# Side-chain changes in a minibinder against acyl carrier protein

The target is a bacterial acyl carrier protein, which carries growing acyl chains during fatty acid synthesis. The binding site is mostly helical, with a hydrophobic patch bordered by acidic side chains.

Target sequence: MNQEILQRVQEIVVEQLDVEADRVTPEANFVNDLDADSLDVVELVMALEEAFEIEIGDEEAEKIATVGDAVAHIESKTQAAA

Starting 90-residue minibinder: SRERFRREARAQLEDLVEIAFDPELVRYDRERVERLIDRMMDLLDEIMEEEDVDVDSEEELRRVVWRVFKAHSPDLRELKAELREELRAQ

Here is the predicted structure of the unmutated complex.
């Protein structure tokens, strides 16, 4: 797991969901653990797309449930494996 | 063209609202949901009039769509809560 991406994602989650950083672990579920509703998740996805300059499709966004899921998705989009 | 850009933007906003609300809420009162989307389109039209938007750029389309959706996020949250309460009361 890329630690720079993880740290940046954690900062964004803290700002968007207004939660304590200690709660934003890679295993934390946005809805179940961080109290996000579906609108919060859409807004979070939008913030991540802007921050990392990537596109996250609607189907891909539905699969992002945890902080770690978001990091993994961003890693795949920014690293563009050959 | 401006007409294609506007049409695609509305389609994307409709998809985002359906994700944010769940389809059950949209079906409950489609008219209010569509009126909120119409207000989003009014803001989109203002942006297109005040700024030089590249209507052939998919990147600009997505940026304008996200910007409009984010600007109306408080309105979306209010409407979602109202529709949930009304549906639950039935």
């Amino acid at each position: 797991m890329n630690q720079e991406i993880l740290q940046r994602v954690q900062e964004i989650v803290v700002e968007q969901l207004d939660v304590e950083a200690d709660r934003v672990t890679p295993e934390a579920n946005f809805v179940n653990d961080l109290d996000a509703d579906s609108l919060d998740v859409v807004e979070l996805v939008m913030a991540l797309e802007e921050a990392f300059e990537i596109e996250i499709g609607d189907e891909e966004a539905e699969k992002i449930a945890t902080v770690g899921d978001a990091v993994a998705h961003i890693e795949s989009k920014t690293q563009a494996a050959a | 063209s401006r007409e294609r850009f506007r049409r695609e933007a509305r389609a994307q906003l409709e998809d985002l609202v359906e994700i944010a609300f769940d389809p059950e809420l949209v079906r409950y009162d489609r008219e209010r949901v569509e009126r909120l989307i119409d207000r989003m389109m009014d803001l989109l039209d203002e942006i297109m009039e005040e700024e030089d938007v590249d209507v052939d750029s998919e990147e600009e389309l997505r940026r304008v769509v996200w910007r409009v959706f984010k600007a109306h996020s408080p309105d979306l949250r209010e409407l979602k809560a109202e529709l949930r309460e009304e549906l639950r009361a039935q």

All structures and outcomes here are predictions, with no affinity measurements behind them. Each step alters the working design, the best variant so far, and is compared with it.

## Step 1: R62F

Binder Arg62, on helix 4, forms a salt bridge with target Glu49, touches Glu55 and hydrogen-bonds to the Ile56 backbone. Phenylalanine here ranks worse and is dropped. No reliable pose emerges, but losing those polar links is a plausible cost.

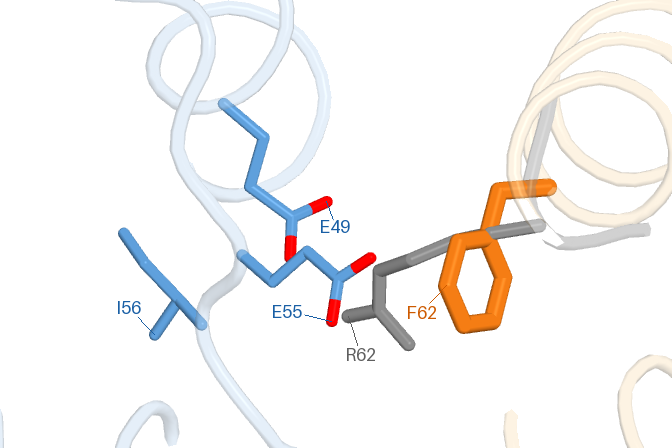
R62F near target Glu49, Glu55 and Ile56, with the old side chain gray, the new one orange and target residues blue. Dashes in these pictures mark polar contacts in a single prediction; the text follows the consensus of the predictions, so the two can differ.

## Step 2: I19D+R62P

Binder Ile19, on helix 1 against target Asp58, becomes aspartate, while Arg62, the partner of target Glu49, becomes proline. The pair ranks better and becomes the working design.

The binder shifts. Asp19 meets target Asp37 and hydrogen-bonds to both backbone and side chain of Ser38, while Pro62 touches target Glu62. Binder Trp66 moves from target Met46 and Glu49 to Asp58. Binder Asp15 escapes the like charge of Asp58, although the two chains' Glu59 residues draw close. The new hydrogen bonds may outweigh the lost salt bridge, but this step cannot separate the changes.

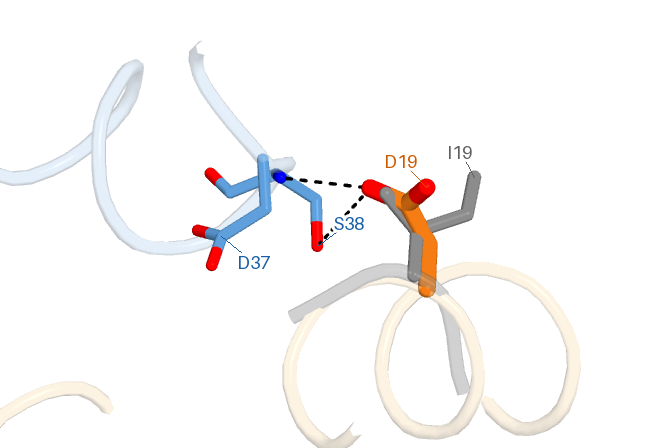
I19D beside target Asp37 and Ser38, with the old binder superimposed on the new pose.

## Step 3: L16S

On helix 1, binder Leu16 rests against target Ser38 and hydrogen-bonds to it through the leucine's backbone. The variant ranks about the same, so leucine stays. Serine only grazes Ser38, suggesting that this side-chain packing contributes little.

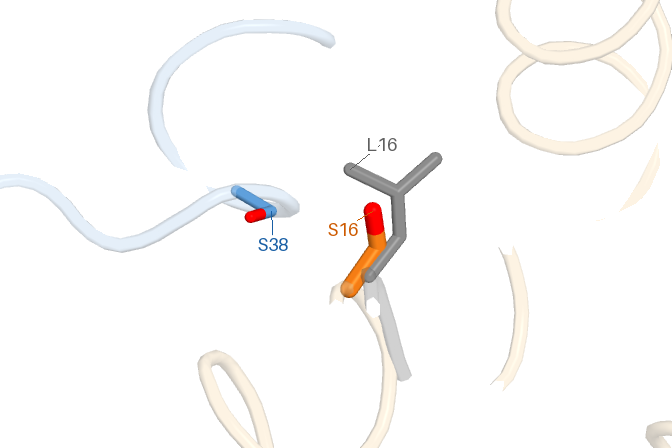
L16S next to target Ser38.

## Step 4: F69M

Binder Phe69, on helix 4, contacts target Ser38, Leu39 and Val42. Methionine is predicted to improve binding and is carried forward. It keeps only the Val42 contact, so a flexible hydrophobic chain may simply fit more comfortably than a rigid ring.

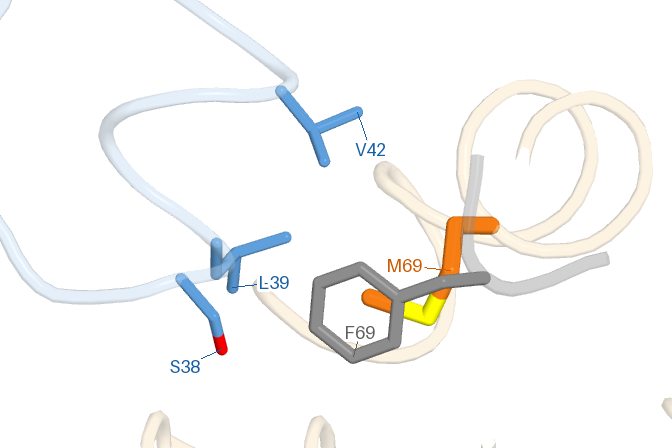
F69M with target Ser38, Leu39 and Val42.

## Step 5: W66N

Binder Trp66, on helix 4, spans target Val42, Val45, Asp58 and Ala61. With asparagine, the variant scores below the working design. Asn66 touches and hydrogen-bonds to Asp58 alone, which probably cannot repay the loss of three hydrophobic partners.

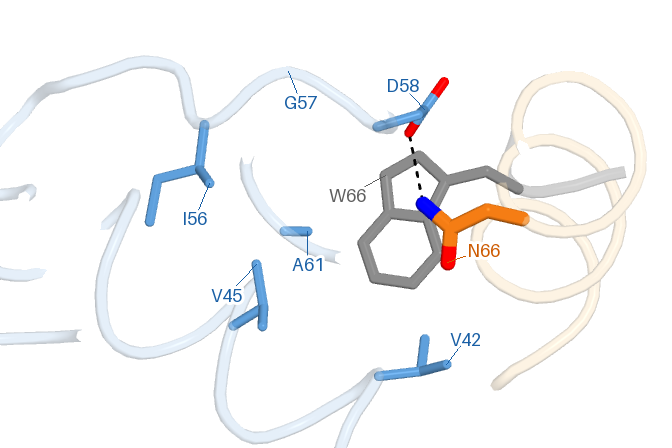
W66N among target Val42, Val45, Asp58 and Ala61.

## Step 6: L76I+K80R

Further along helix 4, binder Leu76 touches target Leu39, and binder Lys80 pairs with target Asp37. Together these changes are expected to reduce affinity. Both new residues keep those partners, while binder Arg77 gains packing with target Glu43 and binder Ala20 loses Leu39. The contacts do not clearly explain the result or single out either change.

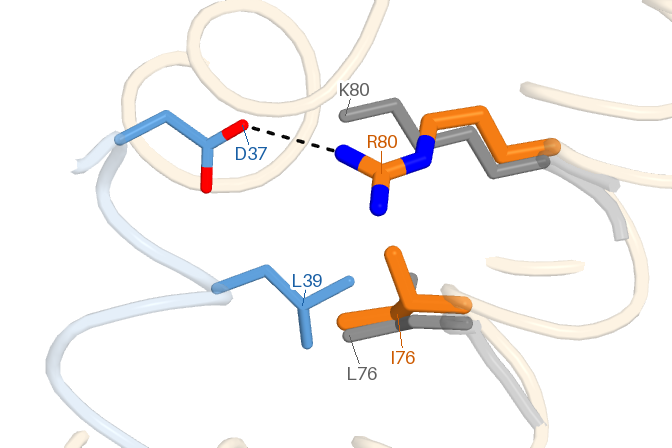
L76I+K80R beside target Asp37 and Leu39.

## Step 7: A20G+W66R

Binder Ala20, on helix 1, touches target Leu39, while Trp66 covers the patch around target Val42 and Val45. This combination ranks far worse.

In a shifted pose, Gly20 makes backbone hydrogen bonds to target Ser38 and Leu39, and Arg66 lies against target Met46. Binder Met69 loses Val42. Uncovering the hydrophobic patch is a likely cost, though glycine may also loosen its helix.

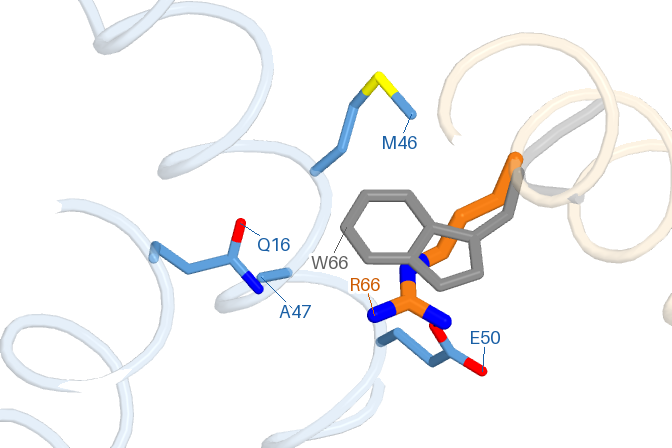
W66R near target Gln16, Met46, Ala47 and Glu50, with the old binder superimposed on the new pose.

## Step 8: D19I

Binder Asp19 hydrogen-bonds to the backbone and side chain of target Ser38. Restoring isoleucine is predicted to diminish binding sharply. Its side chain cannot form these bonds and scarcely reaches Ser38. That serine begins a target helix, where exposed backbone NH groups generally suit a carboxylate, which may explain the preference.

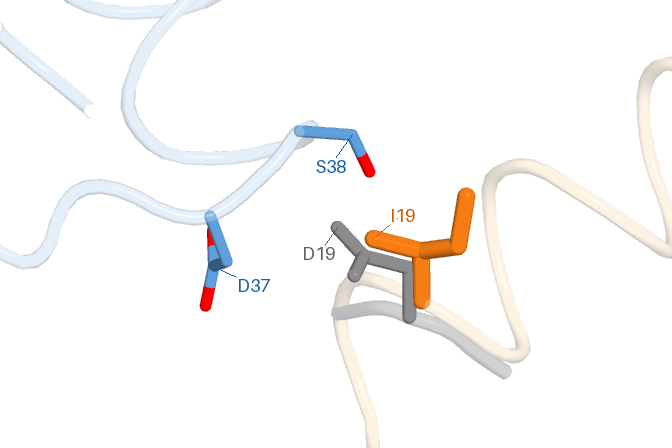
D19I with target Asp37 and Ser38.

## Step 9: M69Y

Binder Met69 sits against target Val42. Tyrosine ranks worse. It retains Val42 and adds packing and a hydrogen bond with target Ser38, but binder Ala20 loses target Leu39. As with phenylalanine, the ring may be too bulky or rigid here.

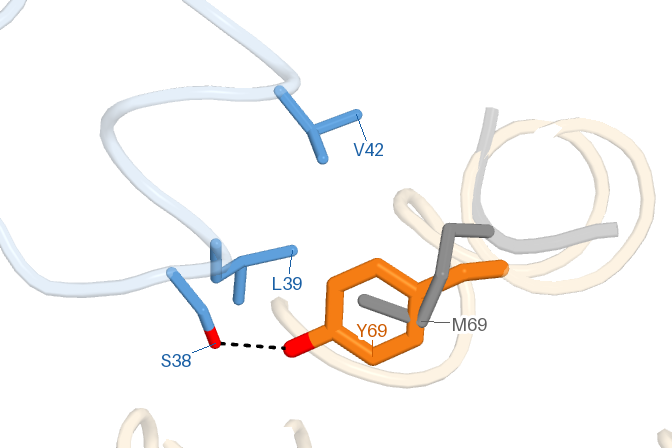
M69Y beside target Ser38, Leu39 and Val42.

## Step 10: D19F

Binder Asp19, the hydrogen-bond partner of target Ser38, becomes phenylalanine. The change is predicted to impair binding. The ring lies against target Asp37 and Ser38, and the backbone of binder Ala20 gains a hydrogen bond to Ser38. These contacts may partly compensate, since the penalty is smaller than with isoleucine.

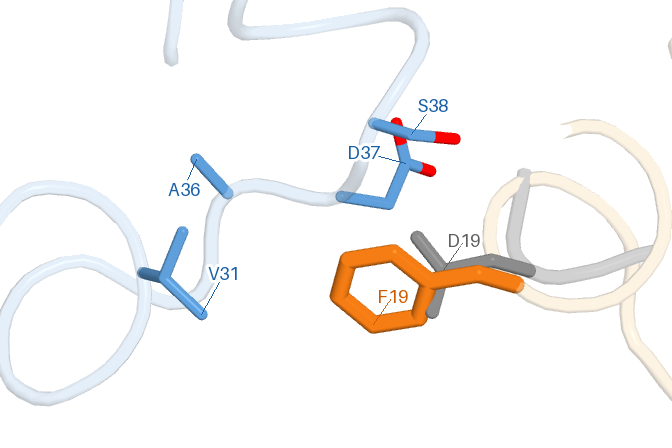
D19F near target Val31, Ala36, Asp37 and Ser38.

## Step 11: D19L+A20L

Binder Asp19 and Ala20, which contact target Ser38 and Leu39 respectively, both become leucine. The variant scores far below the working design and cannot be placed with confidence. Lost hydrogen bonds and crowding at position 20 could both contribute.

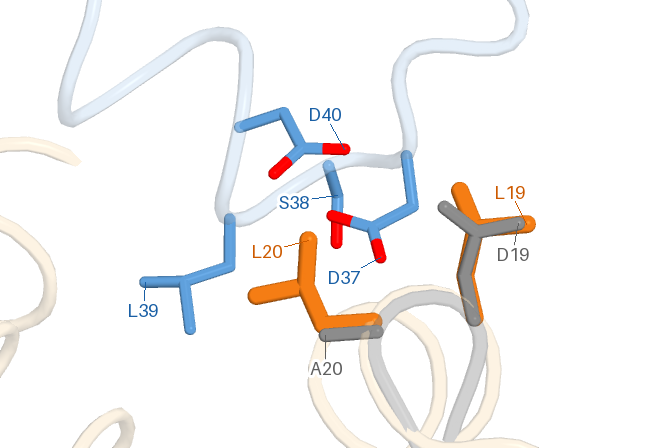
D19L+A20L overlaid on the working design's pose, with target Asp37, Ser38, Leu39 and Asp40.

## Step 12: W66R+K70R

Binder Trp66 covers the hydrophobic patch, and Lys70, a helical turn away, touches target Val42 and Met46 and bridges to Glu49. Arginine at both positions is expected to reduce affinity.

Arg66 touches target Ala61 and forms a salt bridge with Asp58, while Arg70 keeps Met46 and Glu49. Neither packs against the valines, and binder Ala20 loses target Leu39. Added charge pairing seems a poor exchange for hydrophobic coverage.

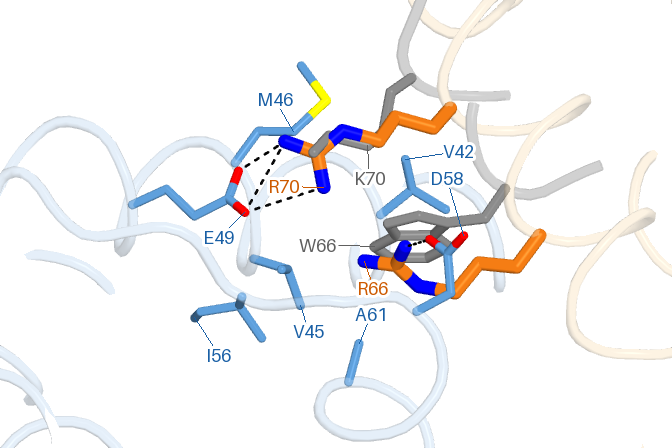
W66R+K70R among target Val42, Val45, Met46, Glu49, Asp58 and Ala61.

## Step 13: D19K+A20N

Lysine and asparagine replace binder Asp19 and Ala20, opposite target Ser38 and Leu39. The result ranks far worse, with no dependable pose to inspect. Although the target is acidic, lysine cannot accept hydrogen bonds as aspartate does, and asparagine may fit poorly against Leu39.

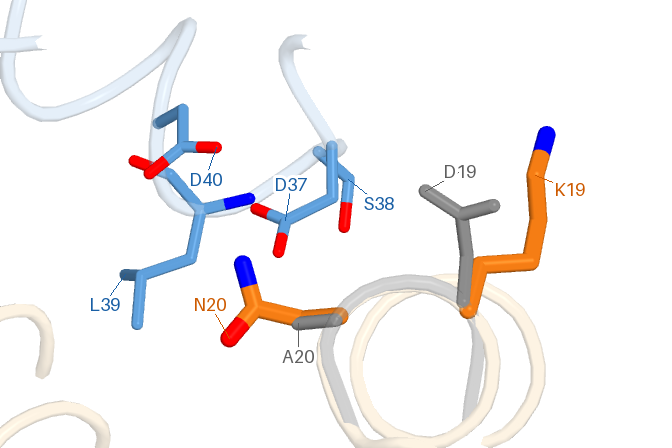
D19K+A20N overlaid on the working design's pose, with target Asp37, Ser38, Leu39 and Asp40.

## Step 14: S73I

Binder Ser73, on helix 4, only brushes target Leu39, Val42, Glu43 and Met46. Isoleucine is predicted to impair binding severely. Its pose is uncertain, but a space with so many neighbors may be too tight for a branched side chain.

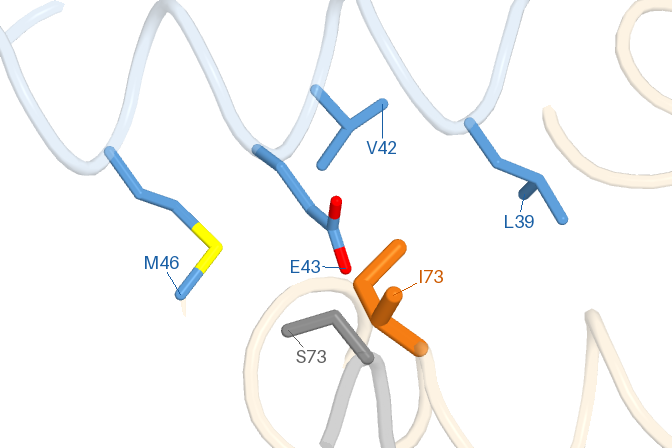
S73I amid target Leu39, Val42, Glu43 and Met46.

## Step 15: K70G

Binder Lys70 lies along target Val42 and Met46 and pairs its charge with Glu49. Glycine scores far below it. The salt bridge disappears, little packing remains, and binder Asp19 loses packing against target Ser38. Lysine probably contributes through both its hydrocarbon stem and its charged tip, and glycine may also destabilize the helix.

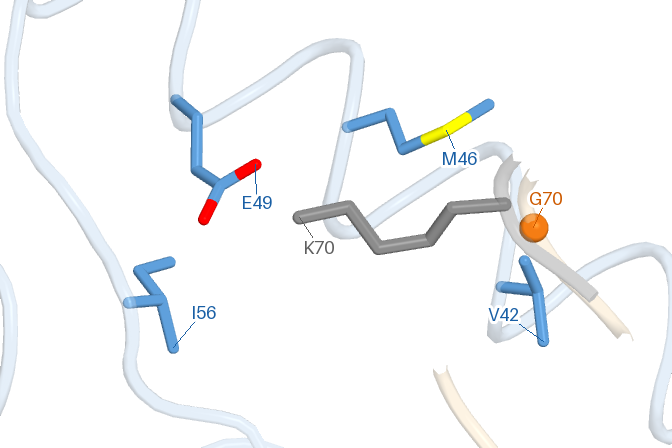
K70G with target Val42, Met46, Glu49 and Ile56.

## Step 16: A20G+K70R

Binder Ala20 touches target Leu39, while binder Lys70 contacts target Val42, Met46 and Glu49. Changing both ranks worse.

Arg70 loses Val42 but adds a salt bridge with target Asp58 and a hydrogen bond to the Ile56 backbone. Gly20 trades Leu39 for a backbone hydrogen bond to target Ser38. The added polar contacts apparently do not offset the lost packing, though neither change is tested alone.

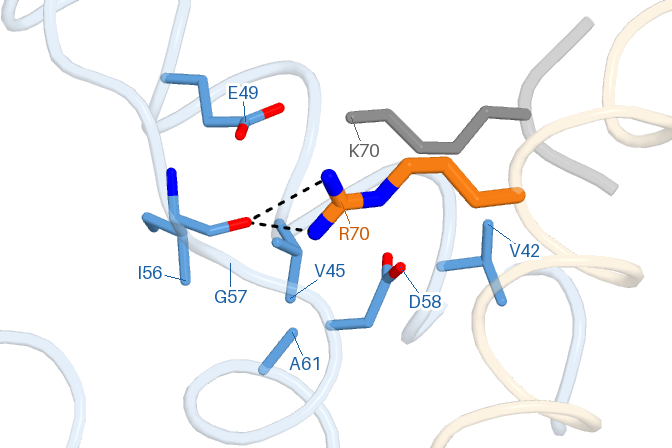
K70R near target Val42, Glu49, Ile56 and Asp58.

## Step 17: D22G

Binder Asp22 lies in a loop and has no lasting contact with the target. Glycine is predicted to boost binding and is kept. It makes no steady contact either, and binder Leu16 loses its backbone hydrogen bond to target Ser38, so contacts do not explain the gain. Glycine might relax the loop or lessen long-range repulsion from the acidic target.

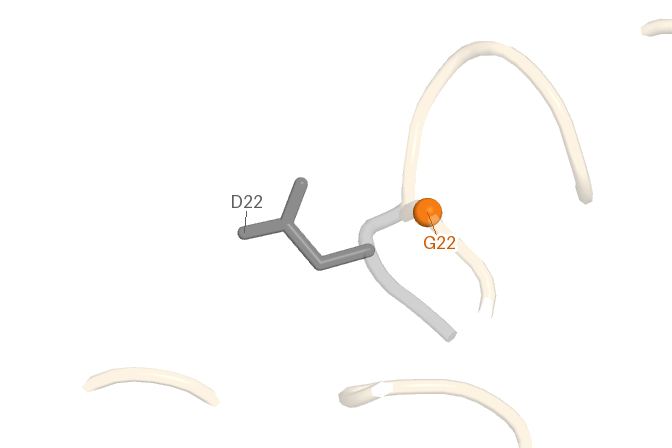
D22G, with no target residue close enough to draw.

## The resulting design

The best design carries I19D+R62P+F69M+D22G and ranks far better than the start, with a confidently predicted interface.

Final sequence: SRERFRREARAQLEDLVEDAFGPELVRYDRERVERLIDRMMDLLDEIMEEEDVDVDSEEELPRVVWRVMKAHSPDLRELKAELREELRAQ

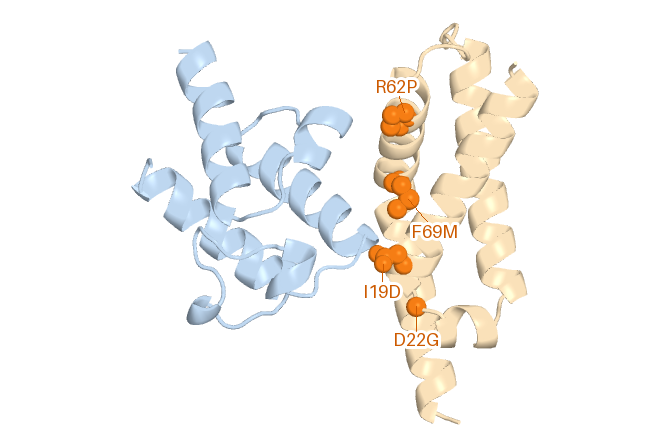
The whole final complex, with the target pale blue, the binder pale orange and side chains that differ from the start as orange spheres.

## What this target wants from a binder

The predictions favor aspartate at binder position 19 to hydrogen-bond with target Ser38, tryptophan at 66 to cover target Val42, Val45 and Ala61, and lysine at 70 to reach across target Met46 to Glu49. They prefer flexible methionine to an aromatic ring at 69, small serine to isoleucine at 73, and glycine to aspartate at 22.

Around this core, binder Ala20 and Leu76 contact target Leu39, Arg77 pairs with target Asp40 and Glu43, and Lys80 pairs with target Asp37, although no step isolates their contributions.

The predictions disfavor hydrophobic residues at 19, removing the side chain at 70, and giving up hydrophobic packing for extra salt bridges or hydrogen bonds, even on this acidic surface.